The target was a TIGR03667 family PPOX class F420-dependent oxidoreductase from unclassified Chloroflexota: MSEKLEKRLQEEAICWLTTVRQDGLPQPTPVWFLWQEGIFLIYSQPHARKVRNIRANPRVAINLNSDEWSNEVAIFYGRASLDFQPTPAHQVEAYLAKYRQGVADLGITPEEMAGEYSTAIWVVPDFVREE

The starting binder was an antibody Fv: VH: QVQLVQSGAEVKKPGSSVKVSCKASGYNFGIHAINWVRQAPGQGLEWMGRIFAAIDFADYNGKFKGRVTITADKSTSTAYMELSSLRSEDTAVYYCARVPHRTNALAYWGQGTLVTVSS VL: DIVMTQTPLSLPVTPGEPASISCRSSKSPQKSKSRRRLYWYLQKPGQSPQLLIYQLSNRLSGVPDRFSGSGSGTDFTLKISRVEAEDVGVYYCAQSNYFSFTFGGGTKVEIK

Computed backbone of the complex, before any changes:
């Protein structure tokens, strides 16, 4: 995994989490994420479609945005695990540091954000495509 | 203020098992992996595996897979490493260690637990 | 799997003189040198390993500036510009790929 990709994972605000419905329809959604120790940490509303999808099928993909010319492609394949009583997002120092401005832009407190996005999704990648 | 405190030294017979504990404090236990590293007398360091307690996910060095089991108890902020079918070459100091977010390096180490396997 | 080879195995030094420790990886830690997942540790007698250098060349807070790391590709070096008595111990290089850690065999630095 390149140095450029690692900087993108540290700095970019969103990635696309694709989950699969029970009927097989893939559903990409934009999410905030923290990349640390080789794993993605994502916070979600407990009843979100992506959470229901992961309960039925833990196989997921994550891709980053590309530039205008699609010169920067990064796709991660792996498995998701759910934690319904996680360490709250505002108590994860690195996550709060990354998204402090985003939380403020939403007009809510970090505590309010953590209360609403109270389910953690951990994605363990087992394969990475980088172009 | 991150602290990793390990259980005491053990003497074991060949063929038995040992379970070493590592109690963590000073951080949110579930969001950082606990790693296990061993060092045989006069030898170098050898990474054995790690656990993410929040999701009970353990990842192992293939050399030890099959004999090592790494677990955690979130309620006590304690990780465990169990090594089975002990042999004399498993005599070593066993360390738990943790990575800070920004370095991706094992920066916080327990004090080590000597396990002696002898008949 | 990655193998980390350190040289020399033993390095007797006179206090105040420089020391240099080499580490060679069987594979580049990063193809593009991303994060340069190369680390240096010191294990003093009777102690746990302590991190000195992370990501090739960054000193951990509290590590004296006489320690410096460098290198590229598969060849890496830790330098101590002026060895002090407190620097004795075994030095290890290490490599990480987010899934595992691989350590070198160690270099024992001792006062002659």
């Amino acid at each position: 995994m390149s140095e450029k990709l690692e900087k993108r994972l540290q700095e970019e605000a969103i990635c696309w989490l694709t989950t699969v419905r029970q009927d097989g329809l893939p559903q990409p959604t934009p999410v905030w994420f923290l990349w640390q120790e080789g794993i993605f940490l994502i916070y979600s509303q407990p009843h979100a479609r992506k959470v229901r999808n992961i309960r039925a099928n833990p196989r997921v993909a994550i891709n980053l945005n590309s530039d205008e010319w699609s010169n920067e492609v990064a796709i991660f394949y792996g498995r998701a695990s759910l934690d319904f009583q996680p360490t709250p997002a505002h108590q994860v120092e690195a996550y709060l540091a990354k998204y402090r401005q985003g939380v403020a832009d939403l007009g809510i407190t970090p505590e309010e954000m953590a209360g609403e996005y109270s389910t953690a999704i951990w994605v363990v990648p087992d394969f990475v495509r980088e172009e | 203020q991150v602290q990793l405190v390990q259980s005491g030294a053990e003497v074991k017979k060949p063929g038995s098992s040992v379970k070493v504990s590592c109690k963590a404090s000073g951080y949110n236990f579930g969001i950082h992996a606990i790693n296990w590293v061993r060092q045989a007398p006069g030898q170098g360091l050898e990474w054995m595996g790690r656990i993410f307690a929040a999701i009970d996910f353990a990842d192992y060095n293939g050399k030890f897979k099959g004999r090592v089991t790494i677990t955690a108890d979130k309620s006590t902020s304690t990780a465990y490493m169990e090594l089975s079918s002990l042999r004399s070459e498993d005599t070593a100091v066993y360390y738990c260690a943790r990575v800070p977010h920004r370095t991706n390096a094992l920066a916080y180490w327990g004090q080590g637990t000597l396990v002696t396997v002898s008949s | 799997d990655i193998v980390m080879t350190q040289t020399p195995l033993s390095l007797p030094v006179t206090p105040g003189e420089p020391a240099s420790i080499s580490c060679r990886s069987s594979k580049s830690p990063q193809k593009s040198k991303s994060r340069r997942r190369l680390y240096w540790y010191l294990q003093k007698p009777g102690q746990s390993p302590q991190l000195l250098i992370y990501q090739l060349s960054n000193r951990l807070s509290g590590v004296p500036d006489r320690f410096s790391g460098s290198g590229s590709g598969t060849d890496f070096t830790l330098k101590i510009s002026r060895v002090e008595a407190e620097d004795v111990g075994v030095y290890y290089c290490a490599q990480s790929n987010y899934f595992s850690f691989t350590f070198g065999g160690g270099t024992k630095v001792e006062i002659k």

HC and LC mark the antibody's heavy and light chains, and residues with neither prefix belong to the target. Numbering runs sequentially along each chain.

The site centered on the Glu37 and Gly38 loop. On one side, the heavy chain covered strand residues Gln36, Ile39, Trp122 and Val124, reaching out to Thr87 and Ala94. On the other, the light chain met Met1 and helical Glu6.

All structures and binding effects here were computed and would need experimental confirmation. Each variant was built on the best design so far, called the working design, and compared with it.

Under HC Arg50Thr, the interface was predicted to become far weaker. The CDR-H2 arginine had hydrogen-bonded to the Glu37 backbone, which the shorter threonine probably could not reach. The variant could not be placed reliably on the target and was dropped.

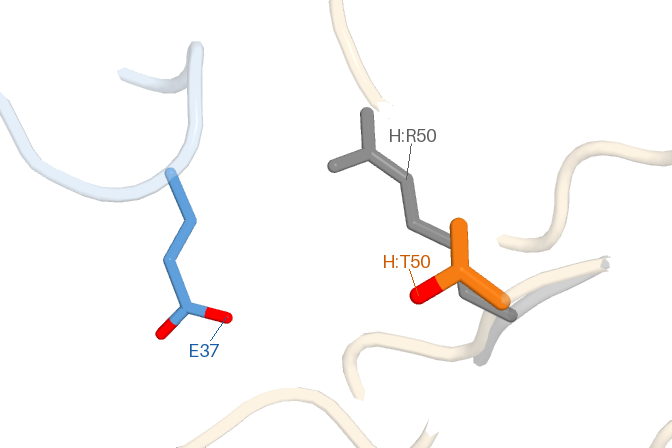
HC Arg50Thr near Glu37, overlaid on the earlier pose, with the old side chain gray, the new one orange and the target blue. Throughout, dashed lines are the polar contacts of just the one model drawn; only those that persist from model to model count as bonds in the text.

The HC His32Tyr + HC Ala33Gly + LC Arg35Lys + LC Tyr98Asn variant underperformed the working design in predicted binding. HC His32 and the HC Ala33 backbone had hydrogen-bonded to Glu37, while LC Tyr98 had spanned Met1, Glu6, Trp35 and the central loop. LC Arg35 had no stable partner. No dependable pose emerged, and no single substitution could be blamed.

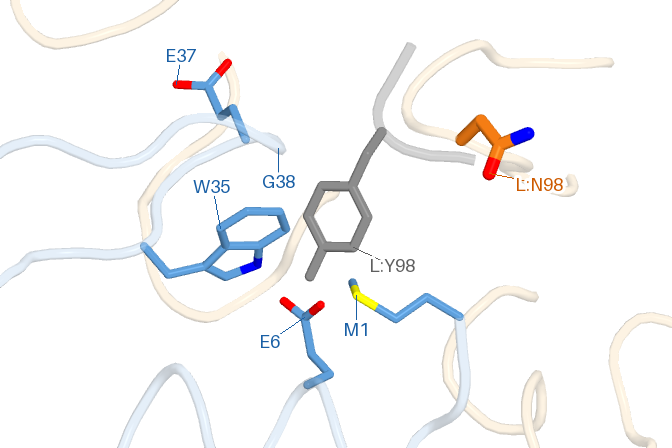
LC Tyr98Asn with Met1, Glu6, Trp35, Glu37 and Gly38.

All told, the LC Arg37Val variant was predicted to bind more strongly, and it became the working design. This CDR-L1 position gave up its salt bridge to Glu6, and valine made no lasting contact. However, LC Arg35 gained a salt bridge to Glu3, and LC Lys33 a backbone hydrogen bond to Met1. Removing one arginine may have let the loop settle more favorably.

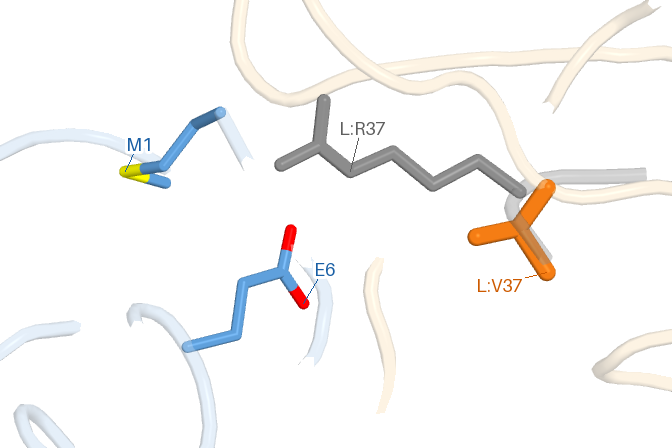
LC Arg37Val with Met1 and Glu6.

For LC Asn97Val, the computed call was far worse. Neither side chain at this CDR-L3 position held the target, suggesting an indirect effect. LC Lys33 lost its bond to Met1, LC Arg35 its packing against Glu3 and LC Tyr98 its packing against Glu6, although LC Arg36 now met Glu3.

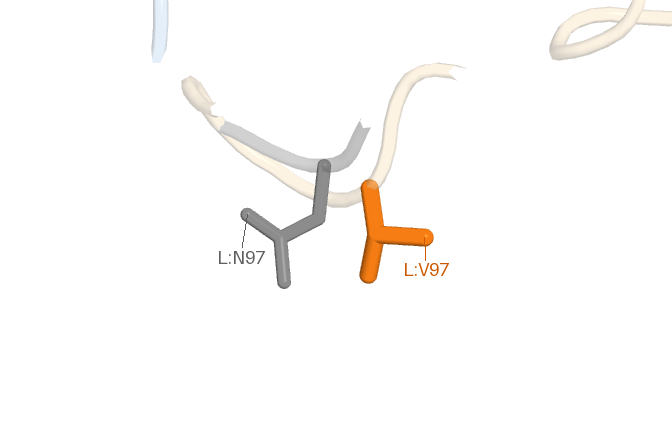
LC Asn97Val, with no target residue close enough to draw.

Under HC Ile31Tyr, the modelled interface became neither stronger nor weaker, so isoleucine stayed. In CDR-H1, tyrosine preserved the backbone bond to Gln36 and the packing against Thr87, Val92 and Trp122, while also reaching Leu41 and hydrogen-bonding to the Thr87 backbone. Losses nearby, including the bond from HC Asn28 to the Gln91 backbone, may have offset those gains.

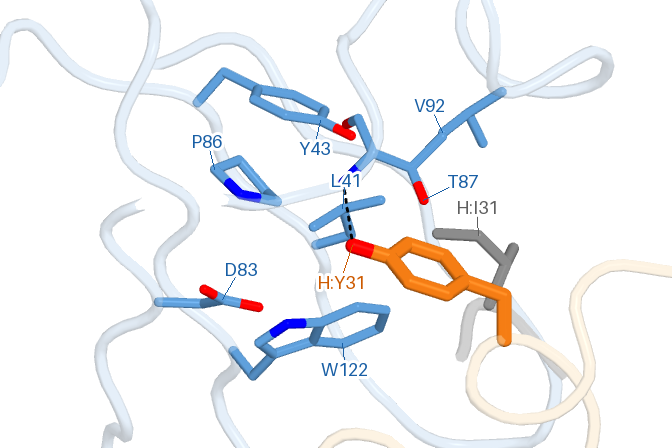
HC Ile31Tyr among Leu41, Thr87, Val92 and Trp122.

The HC Ile31Tyr + HC His101Tyr + LC Arg35Asn + LC Phe99Tyr variant outperformed the working design in predicted binding and replaced it. The pose shifted, with HC Tyr31 again reaching Leu41 and the Thr87 backbone. In CDR-H3, HC Tyr101 lay against Ala94 as histidine had. LC Asn35 gave up the Glu3 salt bridge, while LC Tyr99 rested on Gly38, which phenylalanine had only grazed. Since HC Ile31Tyr alone had been neutral, the gain apparently needed at least one of its companions.

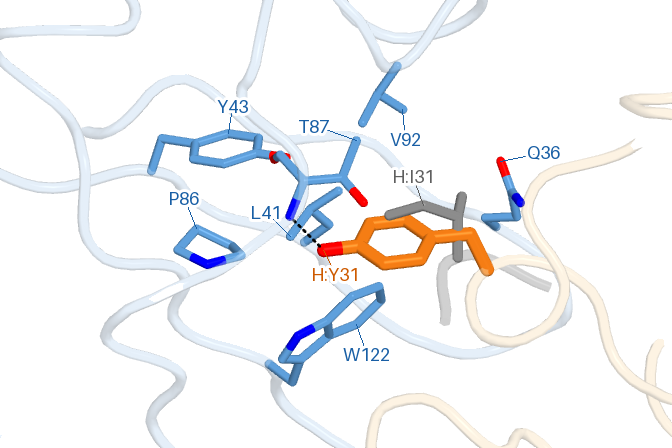
HC Ile31Tyr with Gln36, Leu41, Thr87, Val92 and Trp122.

Overall, the HC Tyr31Leu + HC Ala33Tyr + HC Phe57Trp + LC Tyr99Ile variant was expected to bind far more weakly. Leucine lacked the hydroxyl for the Thr87 backbone, and the other changes altered residues touching Glu37, Val124 and Gly38, respectively. A large ring at HC position 33 might have crowded the central loop, but there was no trustworthy pose to check.

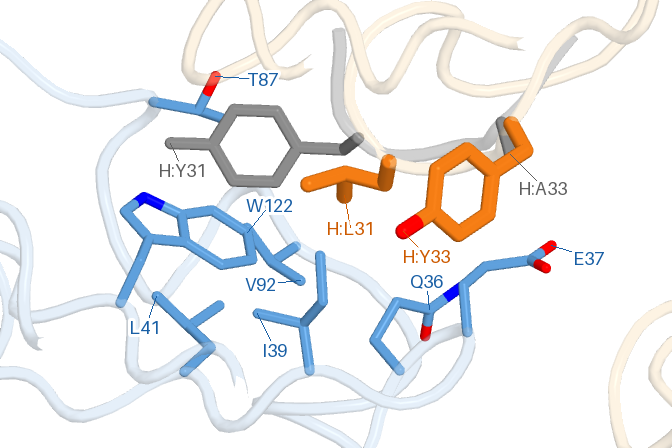
HC Tyr31Leu + HC Ala33Tyr with Gln36, Glu37, Thr87 and Trp122.

For HC His32Leu, the prediction came out far worse. Histidine had been only brushing Gln36 and Glu37, and leucine packed against Gln36. In CDR-H2, however, HC Phe52 lost Trp122 and HC Ile55 lost Ile39. A branched, nonpolar side chain may have fitted this polar spot poorly and displaced its neighbors.

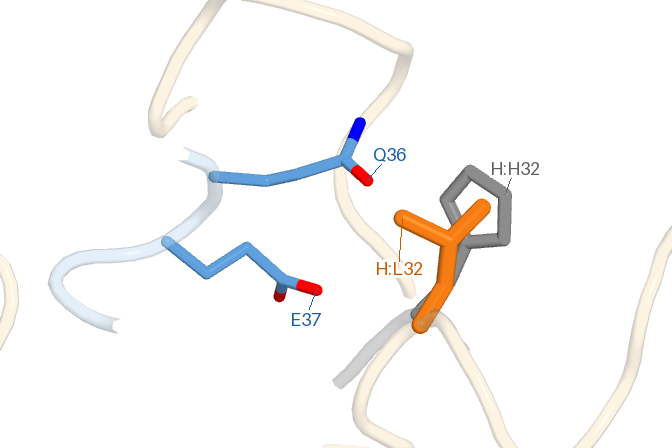
HC His32Leu beside Gln36 and Glu37.

With LC Tyr98Asn alone, the computed interface grew stronger, and the substitution was kept. Tyrosine had leaned on Met1 and Glu6, whereas asparagine hardly reached Met1. Next door, LC Tyr99 gained hydrogen bonds to Glu6 and Trp35, perhaps because its smaller neighbor left room. The earlier losing combination containing LC Tyr98Asn had phenylalanine at LC position 99, with no hydroxyl to offer.

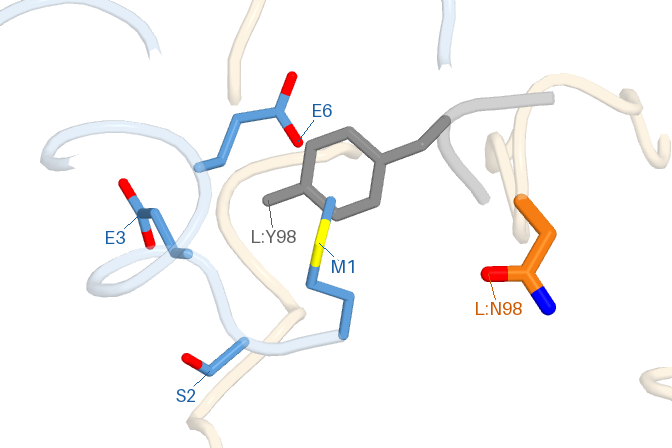
LC Tyr98Asn with Met1, Ser2, Glu3 and Glu6.

Tried on this background, the LC Asn97Val variant roughly paralleled the working design in predicted binding and was not adopted. The position still made no steady contact, though HC Tyr31 regained its backbone bond to Gln36. The earlier penalty thus seemed to depend on the surrounding sequence.

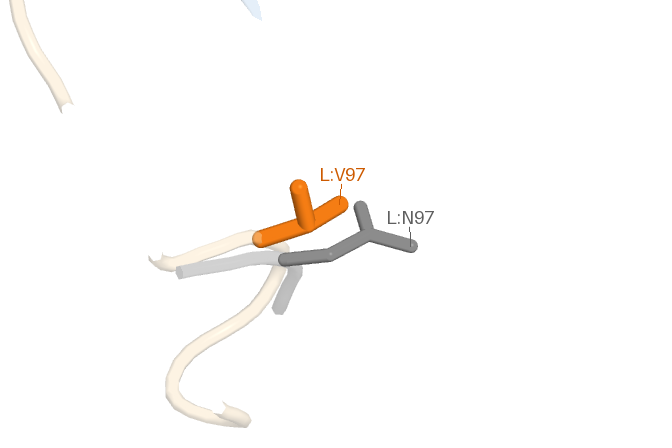
LC Asn97Val, with no target residue within drawing range.

All told, the HC Pro100Tyr + LC Lys31Asp variant bound more strongly in the model, and both substitutions were carried forward. Neither position engaged the target steadily before or after. Elsewhere, HC His32 bonded to Glu37 and the HC Tyr31 backbone to Gln36, while LC Tyr99 gained packing against Glu6 and lost its Trp35 bond. A change in the shape of CDR-H3 or CDR-L1 could have been responsible.

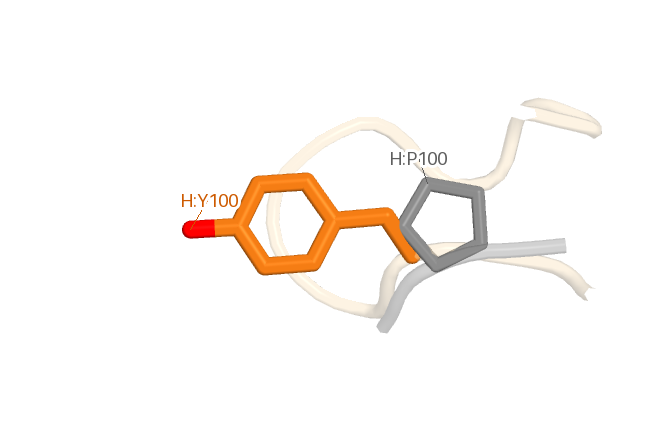
HC Pro100Tyr, with no target residue near enough to show.

For HC Tyr31Arg + HC Ala33Thr + LC Asn98Phe + LC Tyr99Glu, the computed verdict was far worse. No reliable pose was found, but chemistry suggested hazards: arginine brought charge toward Leu41, Val92 and Trp122, and glutamate risked repulsion from Glu6 and Glu37. The other two substitutions added bulk near Glu37 and Met1.

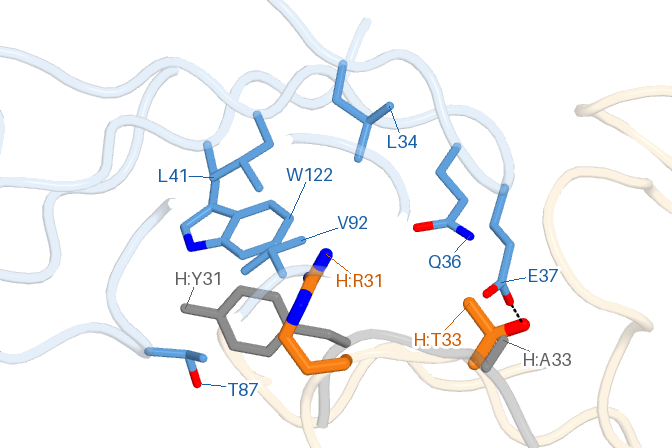
HC Tyr31Arg + HC Ala33Thr with Gln36, Glu37, Leu41, Val92 and Trp122.

Under HC Tyr31Gly + HC Arg50Gly + HC Phe57Ile + LC Ser34Asp, the interface was predicted to weaken greatly, and the pose was uncertain. The glycines removed the ring against Trp122 and the side chain bonded to the Glu37 backbone. Isoleucine replaced the ring on Val124, and aspartate put negative charge near Glu3. Any of these could have contributed.

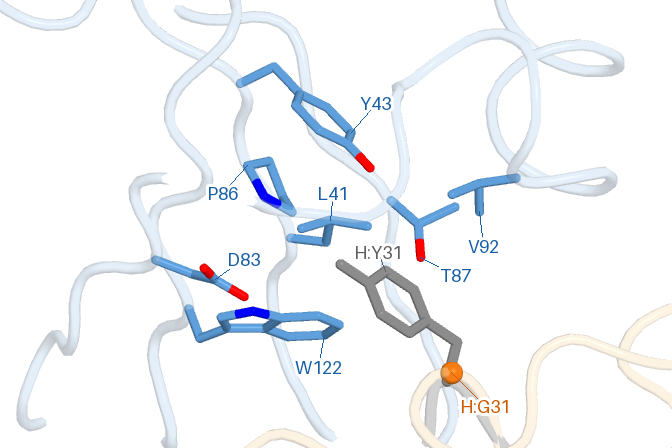
HC Tyr31Gly overlaid on the earlier pose, among Leu41, Thr87, Val92 and Trp122.

The HC Asn28Pro variant surpassed the working design in computed binding and took its place. Proline gave up a hydrogen bond to Thr87 but still rested against it. HC Phe52 gained contact with Glu37, and HC Tyr101 with Ala97. The rigid proline ring may have steadied CDR-H1 in a suitable shape.

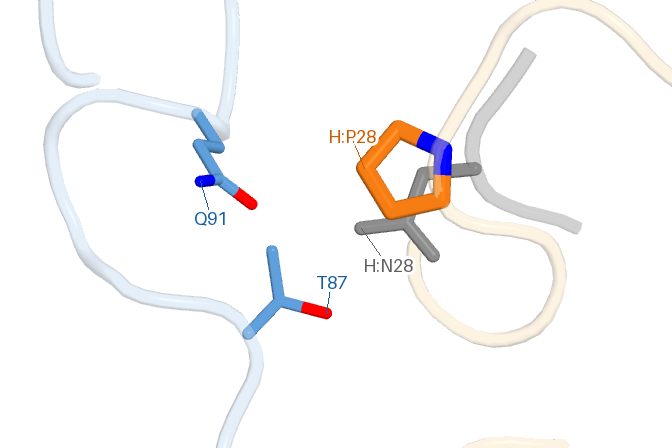
HC Asn28Pro beside Thr87 and Gln91.

On balance, the HC Tyr31Ser + HC Phe52Asp variant was predicted to bind much more weakly, with no convincing pose. Both lost rings had pressed against Trp122, and HC Phe52 had also covered Gln36, Glu37 and Ile39. Serine probably left a gap, and aspartate may have repelled Glu37, though the effects could not be separated.

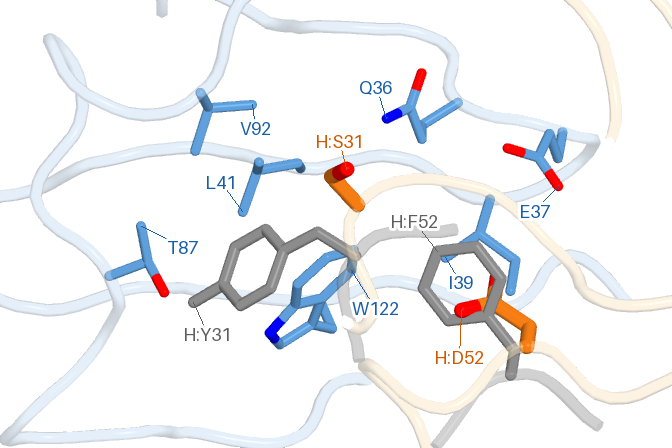
HC Tyr31Ser + HC Phe52Asp overlaid on the earlier pose, with Gln36, Glu37, Ile39 and Trp122.

For LC Tyr99Phe, the computed call was no real difference, and tyrosine stayed. Phenylalanine lost the hydrogen bond and packing with Glu6, kept Glu37 and Gly38, and picked up Met1 and Trp35. That packing, with a new backbone bond between LC Asn35 and Met1, may have compensated for the missing hydroxyl.

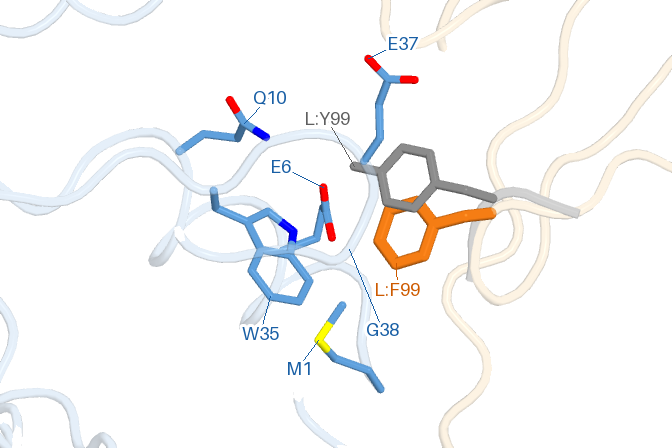
LC Tyr99Phe with Met1, Glu6, Trp35, Glu37 and Gly38.

The best design overall carried HC Asn28Pro + HC Ile31Tyr + HC Pro100Tyr + HC His101Tyr + LC Lys31Asp + LC Arg35Asn + LC Arg37Val + LC Tyr98Asn + LC Phe99Tyr. Its interface was modelled with confidence, and it was predicted to bind far better than the start.

Its sequence was: VH: QVQLVQSGAEVKKPGSSVKVSCKASGYPFGYHAINWVRQAPGQGLEWMGRIFAAIDFADYNGKFKGRVTITADKSTSTAYMELSSLRSEDTAVYYCARVYYRTNALAYWGQGTLVTVSS VL: DIVMTQTPLSLPVTPGEPASISCRSSKSPQDSKSNRVLYWYLQKPGQSPQLLIYQLSNRLSGVPDRFSGSGSGTDFTLKISRVEAEDVGVYYCAQSNNYSFTFGGGTKVEIK

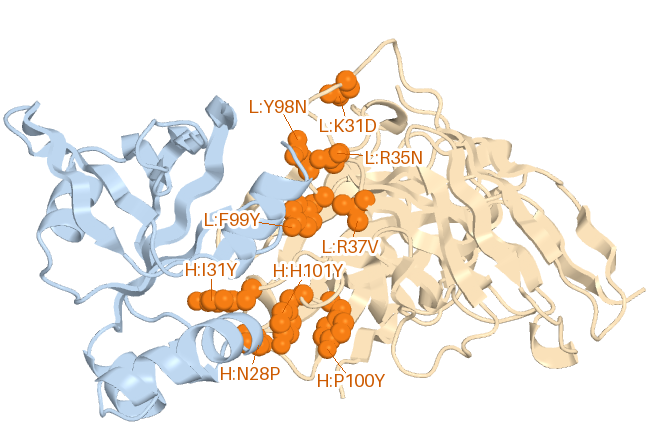
The final complex, with the target pale blue, the binder pale orange and side chains that differ from the start as orange spheres.

For this target, the predictions favored a polar grip on Gln36 and Glu37, supplied by HC Arg50, HC His32 and the backbones of HC Tyr31 and the small HC Ala33. Beside it, they favored hydrophobic cover for Ile39, Leu41, Val92, Trp122 and Val124, provided by HC Tyr31, HC Phe52, HC Ile55 and HC Phe57. At the edges, HC Pro28 suited Thr87, and HC Tyr101 lay along the Ala94 helix. On the light chain, either tyrosine or phenylalanine served at LC position 99, with the smaller LC Asn98 beside it, and the salt bridges to Glu3 and Glu6 appeared dispensable.

The clearest things to avoid were HC Arg50Thr and HC His32Leu. Combinations that stripped interface rings, enlarged HC Ala33 or placed acids near the target's glutamates also fared poorly in the predictions. Several favored substitutions gave up contacts of their own while other residues gained some, so each change was best judged across the whole interface.